# A nanobody against a halobacterial HalX domain

The target is a HalX domain-containing protein from Halobacteria.

Target sequence: MLFDEVTDLIDDHSRDELESQLTELRDEQEELAAGYDVESLDEFREQLAEENFSAAELRERRNVIATWEAINTELGLVKHALQLYDDVVELSSPRTDSHSTLA

Starting nanobody, numbered sequentially rather than by an antibody scheme: QVQLVESGGGLVQAGGTLKLSCAASGSNLHILYMAWYRQAPGKQRELVASIRLSGPTEYADSVKGRFTISKDNAENTLYLRMNSLKPEDTAVYYCKARPFYRSWIGDYWGQGTQVTVSS

In silico complex, binder last:
């Protein structure tokens, strides 16, 4: 489960930093799709299976896939961190009254 | 840590040619974007040229047709070939990289390399 990664993001960053990161990740995801004239990573992978790429081009495209996968994963984490931000901060901060911890 | 080291600056006469290099160091880097910026004395730092992972490039209008940006993804090295240099190209040239490193997209800058074009 990715909850620990989400809470680490919230602990390490402000909401504004996470919102800026979300925009940057989304922009890069869109740039990759536009730059390769595809709609998604899945379509990019399909092009690899269908084309006669050189060995050098295949190596470069595998590097692009790894980068795109990392962006997609982080985009999901940052979205979850923003959705949960106030709840995690409230649970993590000093407080006078306890709220039941999630079971 | 991500470290950028520029080289190739120097003194050159107008009309001359220089080639700048920027080596990015760090293992398991995903470099999304690299660019050259420059800053002349008393001016704000300005974009000269950029290149994205997927290949698209941008150039400042003042350098189009004279400068060429390129990269070597295997060596994480960025280049700027500057032809037909003019005195107004005199500036400190900075390498910028936008890696995706350890779950974060950030901006990293090199120390700069001086380019001086004499008339």
């Amino acid at each position: 489960m990715l909850f620990d990664e989400v809470t680490d993001l919230i602990d390490d960053h402000s909401r504004d930093e996470l919102e800026s990161q979300l925009t940057e990740l989304r922009d890069e995801q869109e740039e990759l799709a536009a730059g390769y004239d595809v709609e998604s990573l899945d379509e990019f992978r399909e092009q690899l299976a269908e084309e006669n790429f050189s060995a050098a081009e295949l190596r470069e495209r595998r590097n692009v896939i790894a980068t795109w996968e990392a962006i997609n994963t982080e985009l999901g984490l940052v979205k979850h961190a923003l959705q949960l931000y106030d709840d995690v901060v409230e649970l993590s901060s000093p407080r006078t009254d306890s709220h039941s911890t999630l079971a | 840590q991500v470290q950028l080291v520029e080289s190739g600056g120097g003194l050159v006469q107008a009309g001359g040619t220089l080639k700048l290099s920027c080596a990015a160091s760090g293992s398991n880097l995903h470099i999304l974007y690299m660019a050259w910026y420059r800053q002349a004395p008393g001016k704000q730092r300005e974009l000269v040229a950029s290149i994205r992972l997927s290949g698209p490039t941008e150039y400042a209008d003042s350098v189009k047709g004279r400068f060429t940006i390129s990269k070597d993804n295997a060596e994480n090295t960025l280049y700027l070939r500057m032809n037909s240099l003019k005195p107004e190209d005199t500036a400190v040239y900075y390498c910028k990289a936008r890696p995706f490193y350890r779950s974060w997209i950030g901006d990293y800058w090199g120390q700069g390399t001086q380019v001086t074009v004499s008339s």

Every structure here, and every gain, loss or lack of change in binding, is computed rather than measured.

## The binding loops on the target helices

Round 1 applies H30W, L32H and S54M to the starting nanobody, which serves as the template until a variant surpasses it. Binder His30 hydrogen-bonds to target Thr67, binder Leu32 lies against target Glu28 and Ile71, and Ser54 meets target Gly35 and Tyr36. The variant is predicted to bind worse. No reliable pose emerges, though the bulkier side chains may crowd the helices.

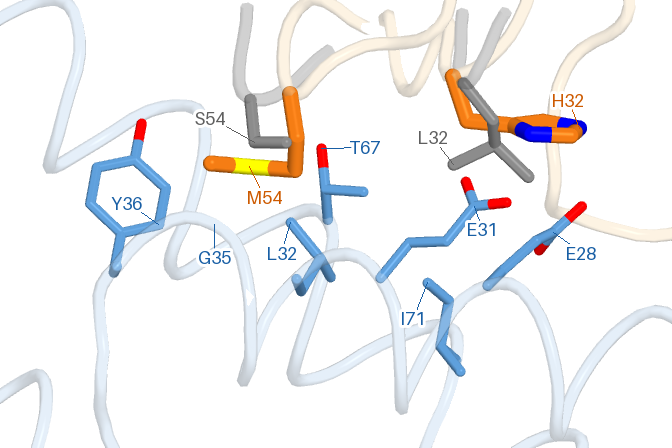
S54M and L32H, old side chains gray and new ones orange, with target residues including Glu28, Gly35, Tyr36 and Ile71 in blue. Throughout, dashed lines are the polar contacts of just the one model drawn; the text goes by what most predictions agree on, which may be fewer bonds.

Round 2 combines R52H, S54Y and I105V. In CDR2, near Ser54, Arg52 forms a salt bridge with target Glu28, while Ile105 in CDR3 touches target Gln21 and Leu25. Computed binding goes down sharply. The pose is uncertain, but mostly neutral histidine would be a poor substitute in a salt bridge.

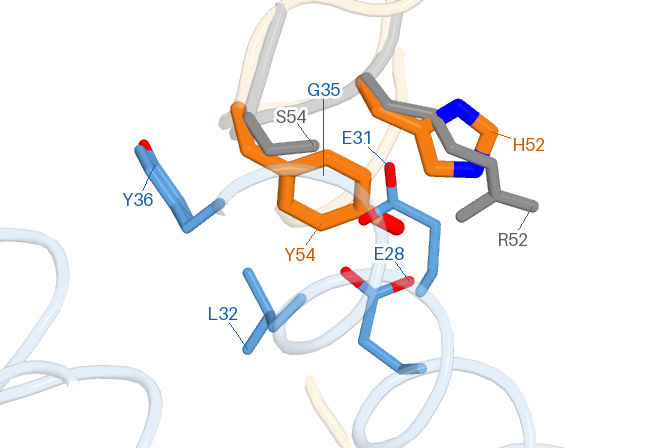
S54Y and R52H, overlaid on the template's pose, near target Glu28, Glu31, Gly35 and Tyr36.

In round 3, S54Q and I105M accompany F100M, which replaces a CDR3 ring resting on target Leu25, Ala70 and Glu74. The set is predicted to diminish binding. Without a dependable pose, crowding of target Gly35 by the longer glutamine is only a possibility.

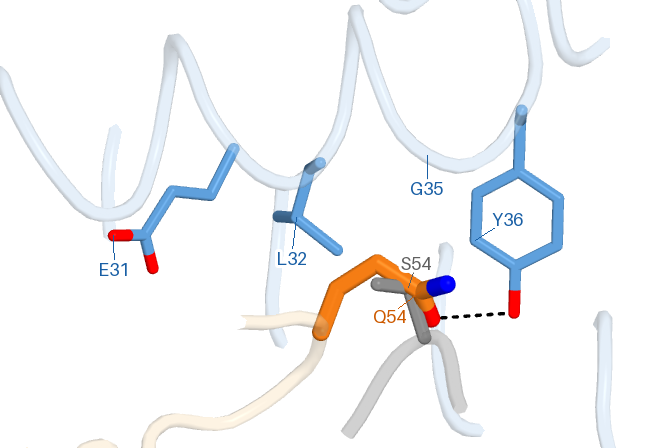
S54Q beside target Glu31, Leu32, Gly35 and Tyr36.

Round 4 tries H30L, R52N and W104L. Besides the partners of target Thr67 and Glu28, this replaces a tryptophan covering target His13, Glu17, Leu18 and Gln21. Computed binding goes down, and the complex cannot be placed reliably. Lost polar pairing may contribute, since leucine's side chain cannot hydrogen-bond and asparagine has no charge.

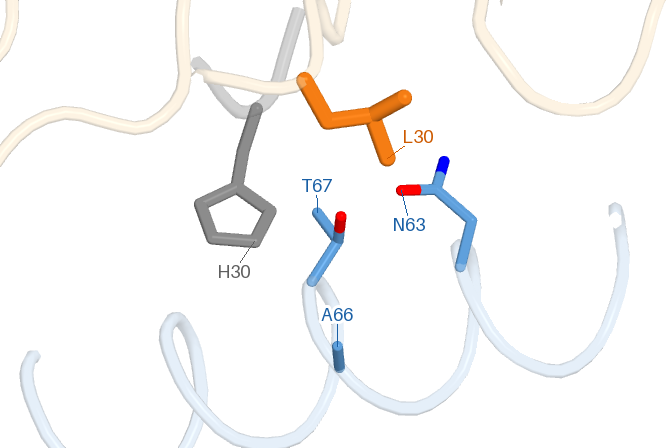
H30L, overlaid on the template's pose, near target Asn63, Ala66 and Thr67.

Round 5 joins R52N and W104N to L53S. Binder Leu53 nestles among target Leu32, Val64 and Thr67. This variant is predicted to bind far worse. Its geometry is unresolved, but a small, polar serine would probably leave that largely hydrophobic patch unfilled.

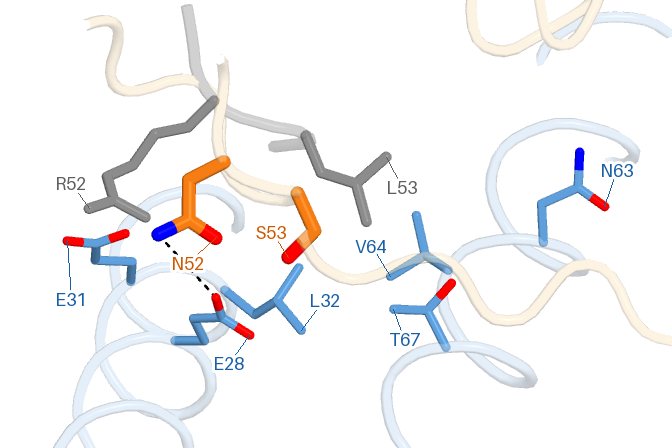
L53S and R52N with target Glu28, Glu31, Leu32, Val64 and Thr67.

Round 6 alters the same CDR2 contacts through R52N and L53M, and the ring over target Ala70 through F100K. Computed binding drops steeply, leaving no trustworthy pose. Removing a salt bridge while disturbing hydrophobic packing may be more than the interface can absorb.

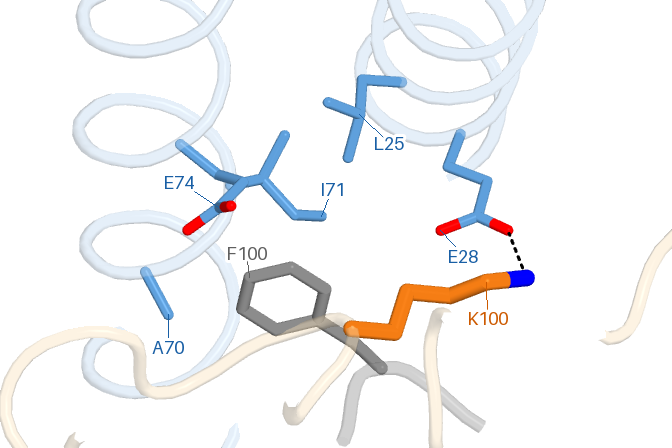
F100K among target Leu25, Ala70, Ile71 and Glu74.

## CDR3 and the edge of CDR2

Round 7 changes that ring alone, with F100T. Computed binding is essentially unchanged. Threonine only grazes target Thr67, Ala70 and Ile71, and binder His30 loses its hydrogen bond, so neither the ring nor that bond appears indispensable.

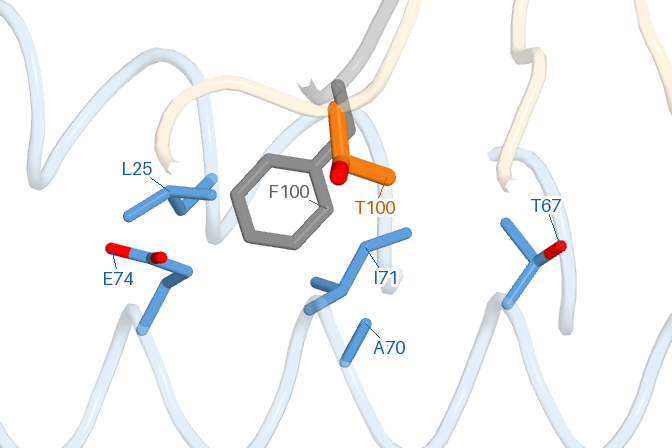
F100T near target Thr67, Ala70 and Ile71.

Round 8 introduces charges through P56E, S103R and I105D. Pro56 has no lasting contact, Ser103 hydrogen-bonds to target Glu74, and Ile105 leans on target Gln21 and Leu25. The variant is predicted to bind about as well as the template. Arg103 pairs with target Asp8, but Glu56 approaches the like-charged target Glu31 and Asp105 disengages, so gains and losses may cancel.

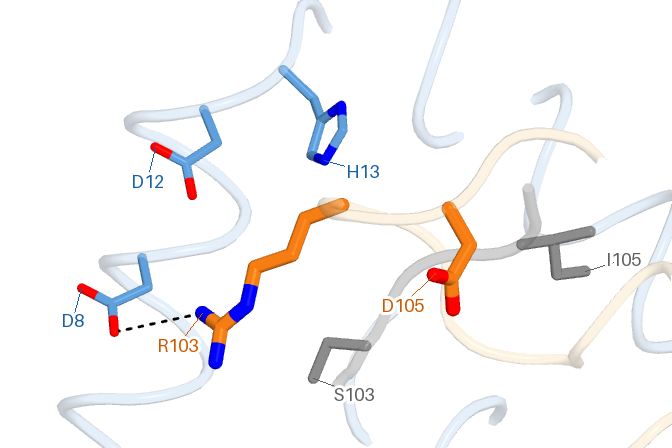
S103R and I105D, with the old binder overlaid on the new pose, near target Asp8, Asp12 and His13.

Round 9 tests P56S, at the CDR2 proline that lacks a steady partner. It is predicted to boost binding and enters the template. Ser56 merely brushes target Gly35, and binder His30 leaves target Ala66. These contacts hardly explain the gain, although removing proline's backbone constraint may let the loop settle.

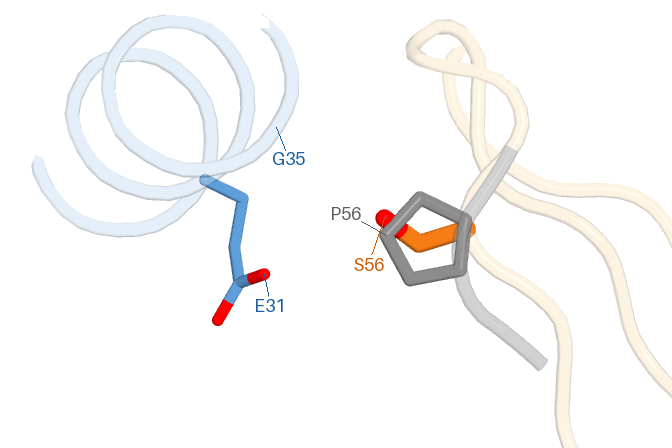
P56S beside target Glu31 and Gly35.

Round 10 makes H30K, L53I and Y101R. His30 now lies on target Thr67 and Ala70, Leu53 fills the patch around target Val64, and Tyr101 has no stable contact. Computed binding goes far down. No convincing pose is available, but isoleucine branches nearer the backbone than leucine and may fit the patch poorly.

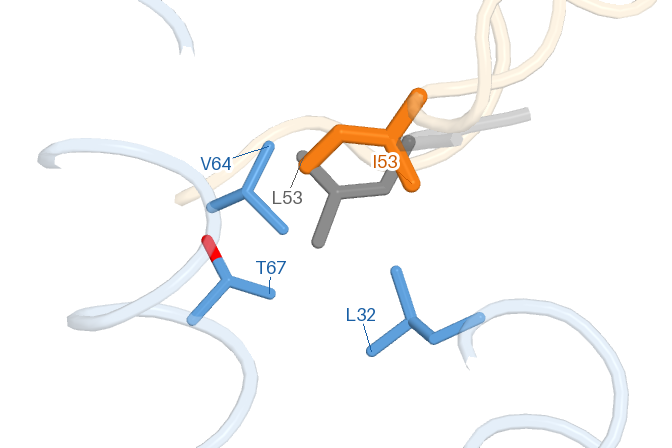
L53I against target Leu32, Val64 and Thr67.

In round 11, R98K shortens a CDR3 side chain that only skims target Glu24. The variant is predicted to bind worse. Lys98 nevertheless forms a salt bridge with that glutamate, so the contacts do not account for the decline.

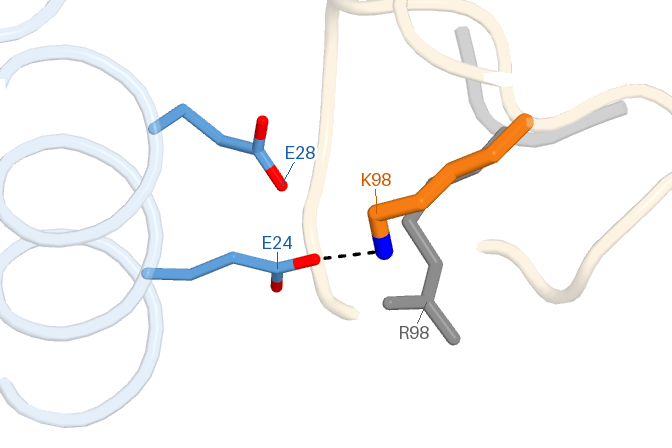
R98K near target Glu24 and Glu28.

Round 12 combines S103K, W104N and I105Y. Ser103 bonds to target Glu74, Trp104 covers target His13, Glu17 and Gln21, and Ile105 touches target Glu24 and Leu25 while making a backbone hydrogen bond with Gln21. Computed binding holds about level. Lys103 and Asn104 lose contact, but Tyr105 reaches target His13 and Gln21 and hydrogen-bonds to Glu74, perhaps taking over its neighbours' roles.

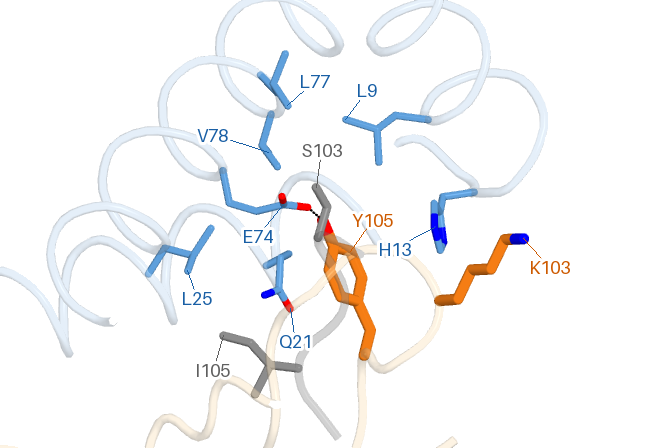
I105Y and S103K with target His13, Gln21, Leu25 and Glu74.

Round 13 brings together R98K, F100L and S103G. Arg98 is near target Glu24, Phe100 rests on target Ala70, Ile71 and Glu74, and Ser103 bonds to that last glutamate. The variant is predicted to bind better and becomes the template. Lys98 bridges to target Glu24, Leu100 keeps the ring's partners, and Gly103 makes only light contact. Since R98K alone is unfavourable, the benefit presumably needs one or both companions, perhaps through a more pliable loop.

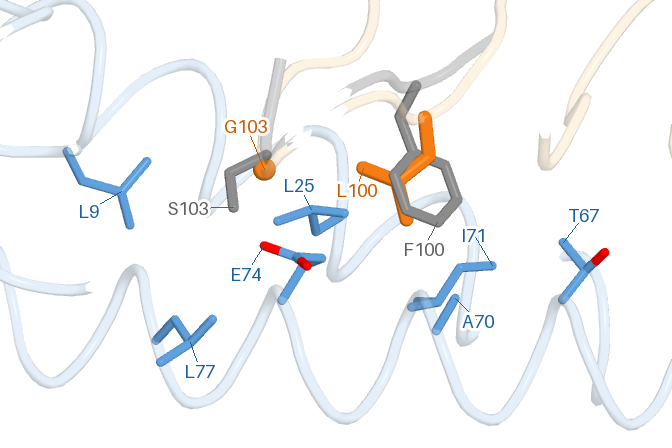
F100L and S103G near target Leu9, Ala70, Ile71 and Glu74.

## In and around the contact surface

Round 14 makes Y33K, T57I and P99I, one in each CDR, at positions with no persistent target contact. Computed binding goes up greatly, and all three join the template. The new residues also lack steady contacts, but binder Lys98 now bridges to target Glu28 as well as Glu24, while Leu100 leaves target Glu74. A reshaped CDR3 or added positive charge near an acidic surface could be responsible, and no single mutation can be credited.

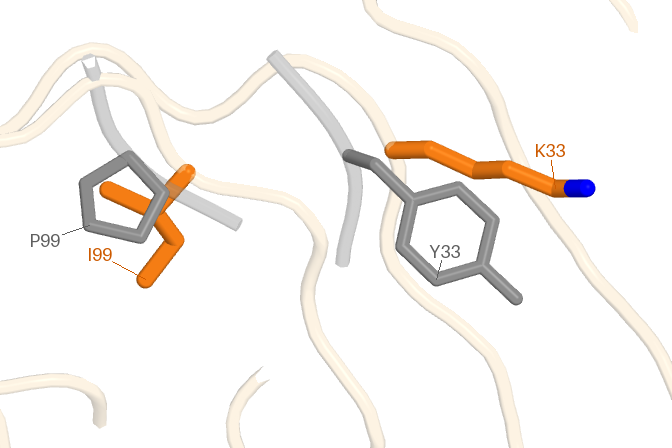
Y33K and P99I, with no target residue close enough to draw.

Round 15 tries R52M, L53F and G103D. Arg52 now pairs with target Glu31, Leu53 supplements its packing with a backbone hydrogen bond to target Tyr36, and Gly103 grazes target Glu74. The mutations are predicted to diminish binding. Met52 loses the charge pairing, Phe53 loses the hydrogen bond, and Asp103 sits near target Glu5 and Glu74, probably repelling them. Salt bridges from binder Lys71 to target Glu60 and from Lys98 to target Glu28 also vanish. New ones from Lys33 to target Glu28 and Glu31 apparently cannot compensate.

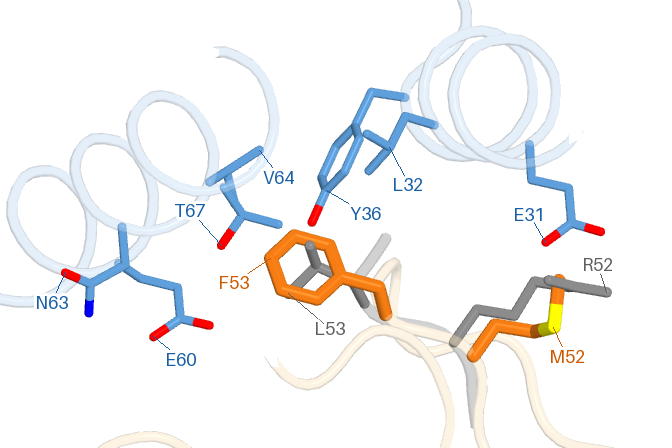
L53F and R52M with target Glu31, Leu32, Tyr36, Val64 and Thr67.

Round 16 tests I105M, at the residue lying over target Glu24 and Leu25. Computed binding scarcely moves. Methionine keeps the backbone hydrogen bond with target Gln21 and touches target Leu25 and Glu28, suggesting that it does much the same job.

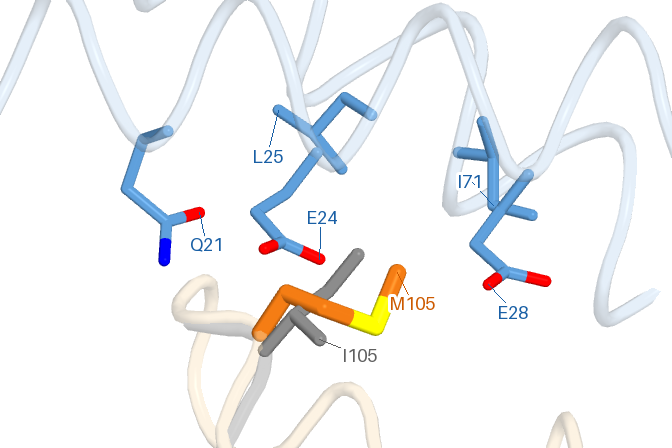
I105M near target Gln21, Glu24, Leu25 and Glu28.

Round 17 combines S54A, L100D and G103N. Ser54 adjoins target Gly35 and Tyr36, Leu100 covers target Ala70 and Ile71, and Gly103 is near target Glu74. The predicted effect is neutral. Small Ala54 preserves serine's contacts. Asp100 gives up leucine's packing and nears the like-charged Glu74, a cost that Asn103 may offset by resting against the same glutamate.

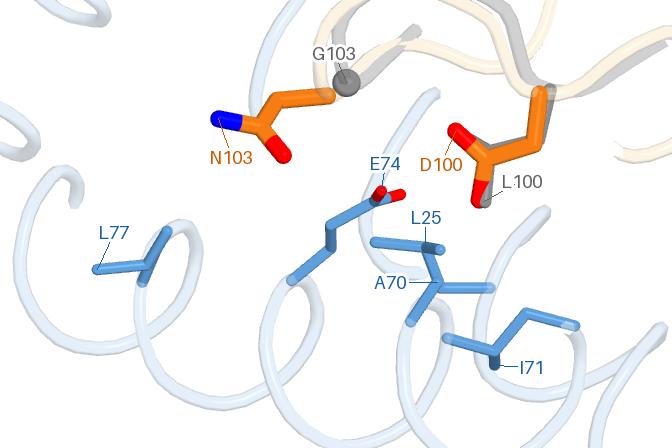
L100D and G103N beside target Ala70, Ile71 and Glu74.

Round 18 makes S54D, opposite target Gly35 and Tyr36, along with Y101G and G106N at positions without regular partners. Computed binding goes down. Asp54 retains the packing, and binder Arg102 gains a salt bridge to target Glu5, but Ile105 loses its backbone bond with target Gln21. That loss, or extra negative charge facing an acidic target, may explain the result.

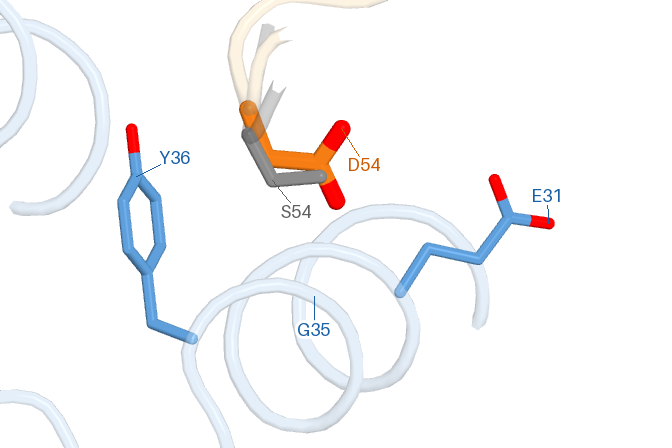
S54D near target Glu31, Gly35 and Tyr36.

Round 19 applies L32K, L53I and K98N. Binder Leu32 touches target Glu28, Leu53 occupies its hydrophobic patch, and Lys98 bridges target Glu24 and Glu28. The variant is predicted to bind much worse and has no well-defined pose. Asparagine cannot sustain those salt bridges, and isoleucine may again fit badly.

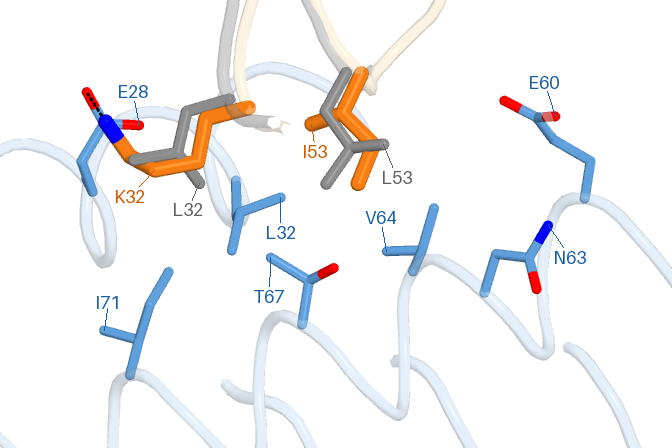
Binder mutations L53I and L32K with target Glu28, Leu32, Val64 and Thr67.

## The assembled interface

The best design is the template from round 14, carrying Y33K, P56S, T57I, R98K, P99I, F100L and S103G. It is predicted to bind far better than the starting nanobody, with a confidently modelled interface.

Its sequence: QVQLVESGGGLVQAGGTLKLSCAASGSNLHILKMAWYRQAPGKQRELVASIRLSGSIEYADSVKGRFTISKDNAENTLYLRMNSLKPEDTAVYYCKAKILYRGWIGDYWGQGTQVTVSS

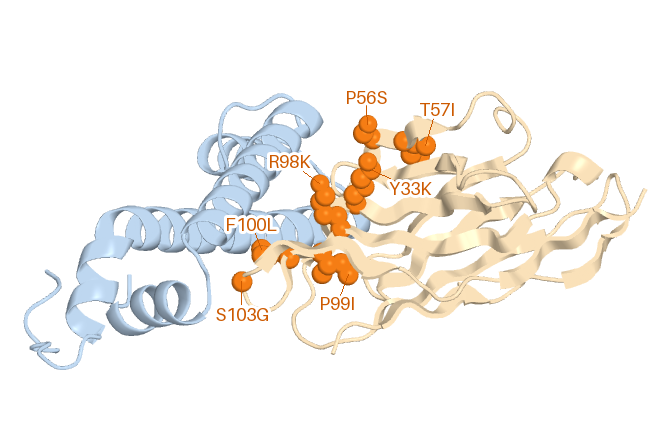
The whole complex, target pale blue and binder pale orange, with side chains that differ from the start as orange spheres.

The predictions favour positive side chains facing the target's glutamates: binder Arg52 at Glu31, Lys98 at Glu24 and Glu28, and framework Lys71, helped by Asn73, at Glu60. Lysine at 98 is favoured over arginine only alongside other mutations.

They also favour leucine at binder position 53, against target Leu32, Val64 and Thr67, and a small serine or alanine at 54. Every variant that replaces Arg52 or Leu53, or enlarges Ser54, is predicted to bind worse, although each carries other mutations too. In CDR1, His30 and Leu32 provide contacts with target Thr67 and Glu28.

CDR3 is more tolerant. Leu100, Trp104 and Ile105 supply nonpolar packing, yet each can be replaced in some setting with little computed change. Positions outside the direct contacts deserve attention, since the prolines at 56 and 99 both disappear in favourable rounds. The predictions argue against bulk at 54, a different shape at 53, and stripping positive charge from a binder that faces these acidic helices.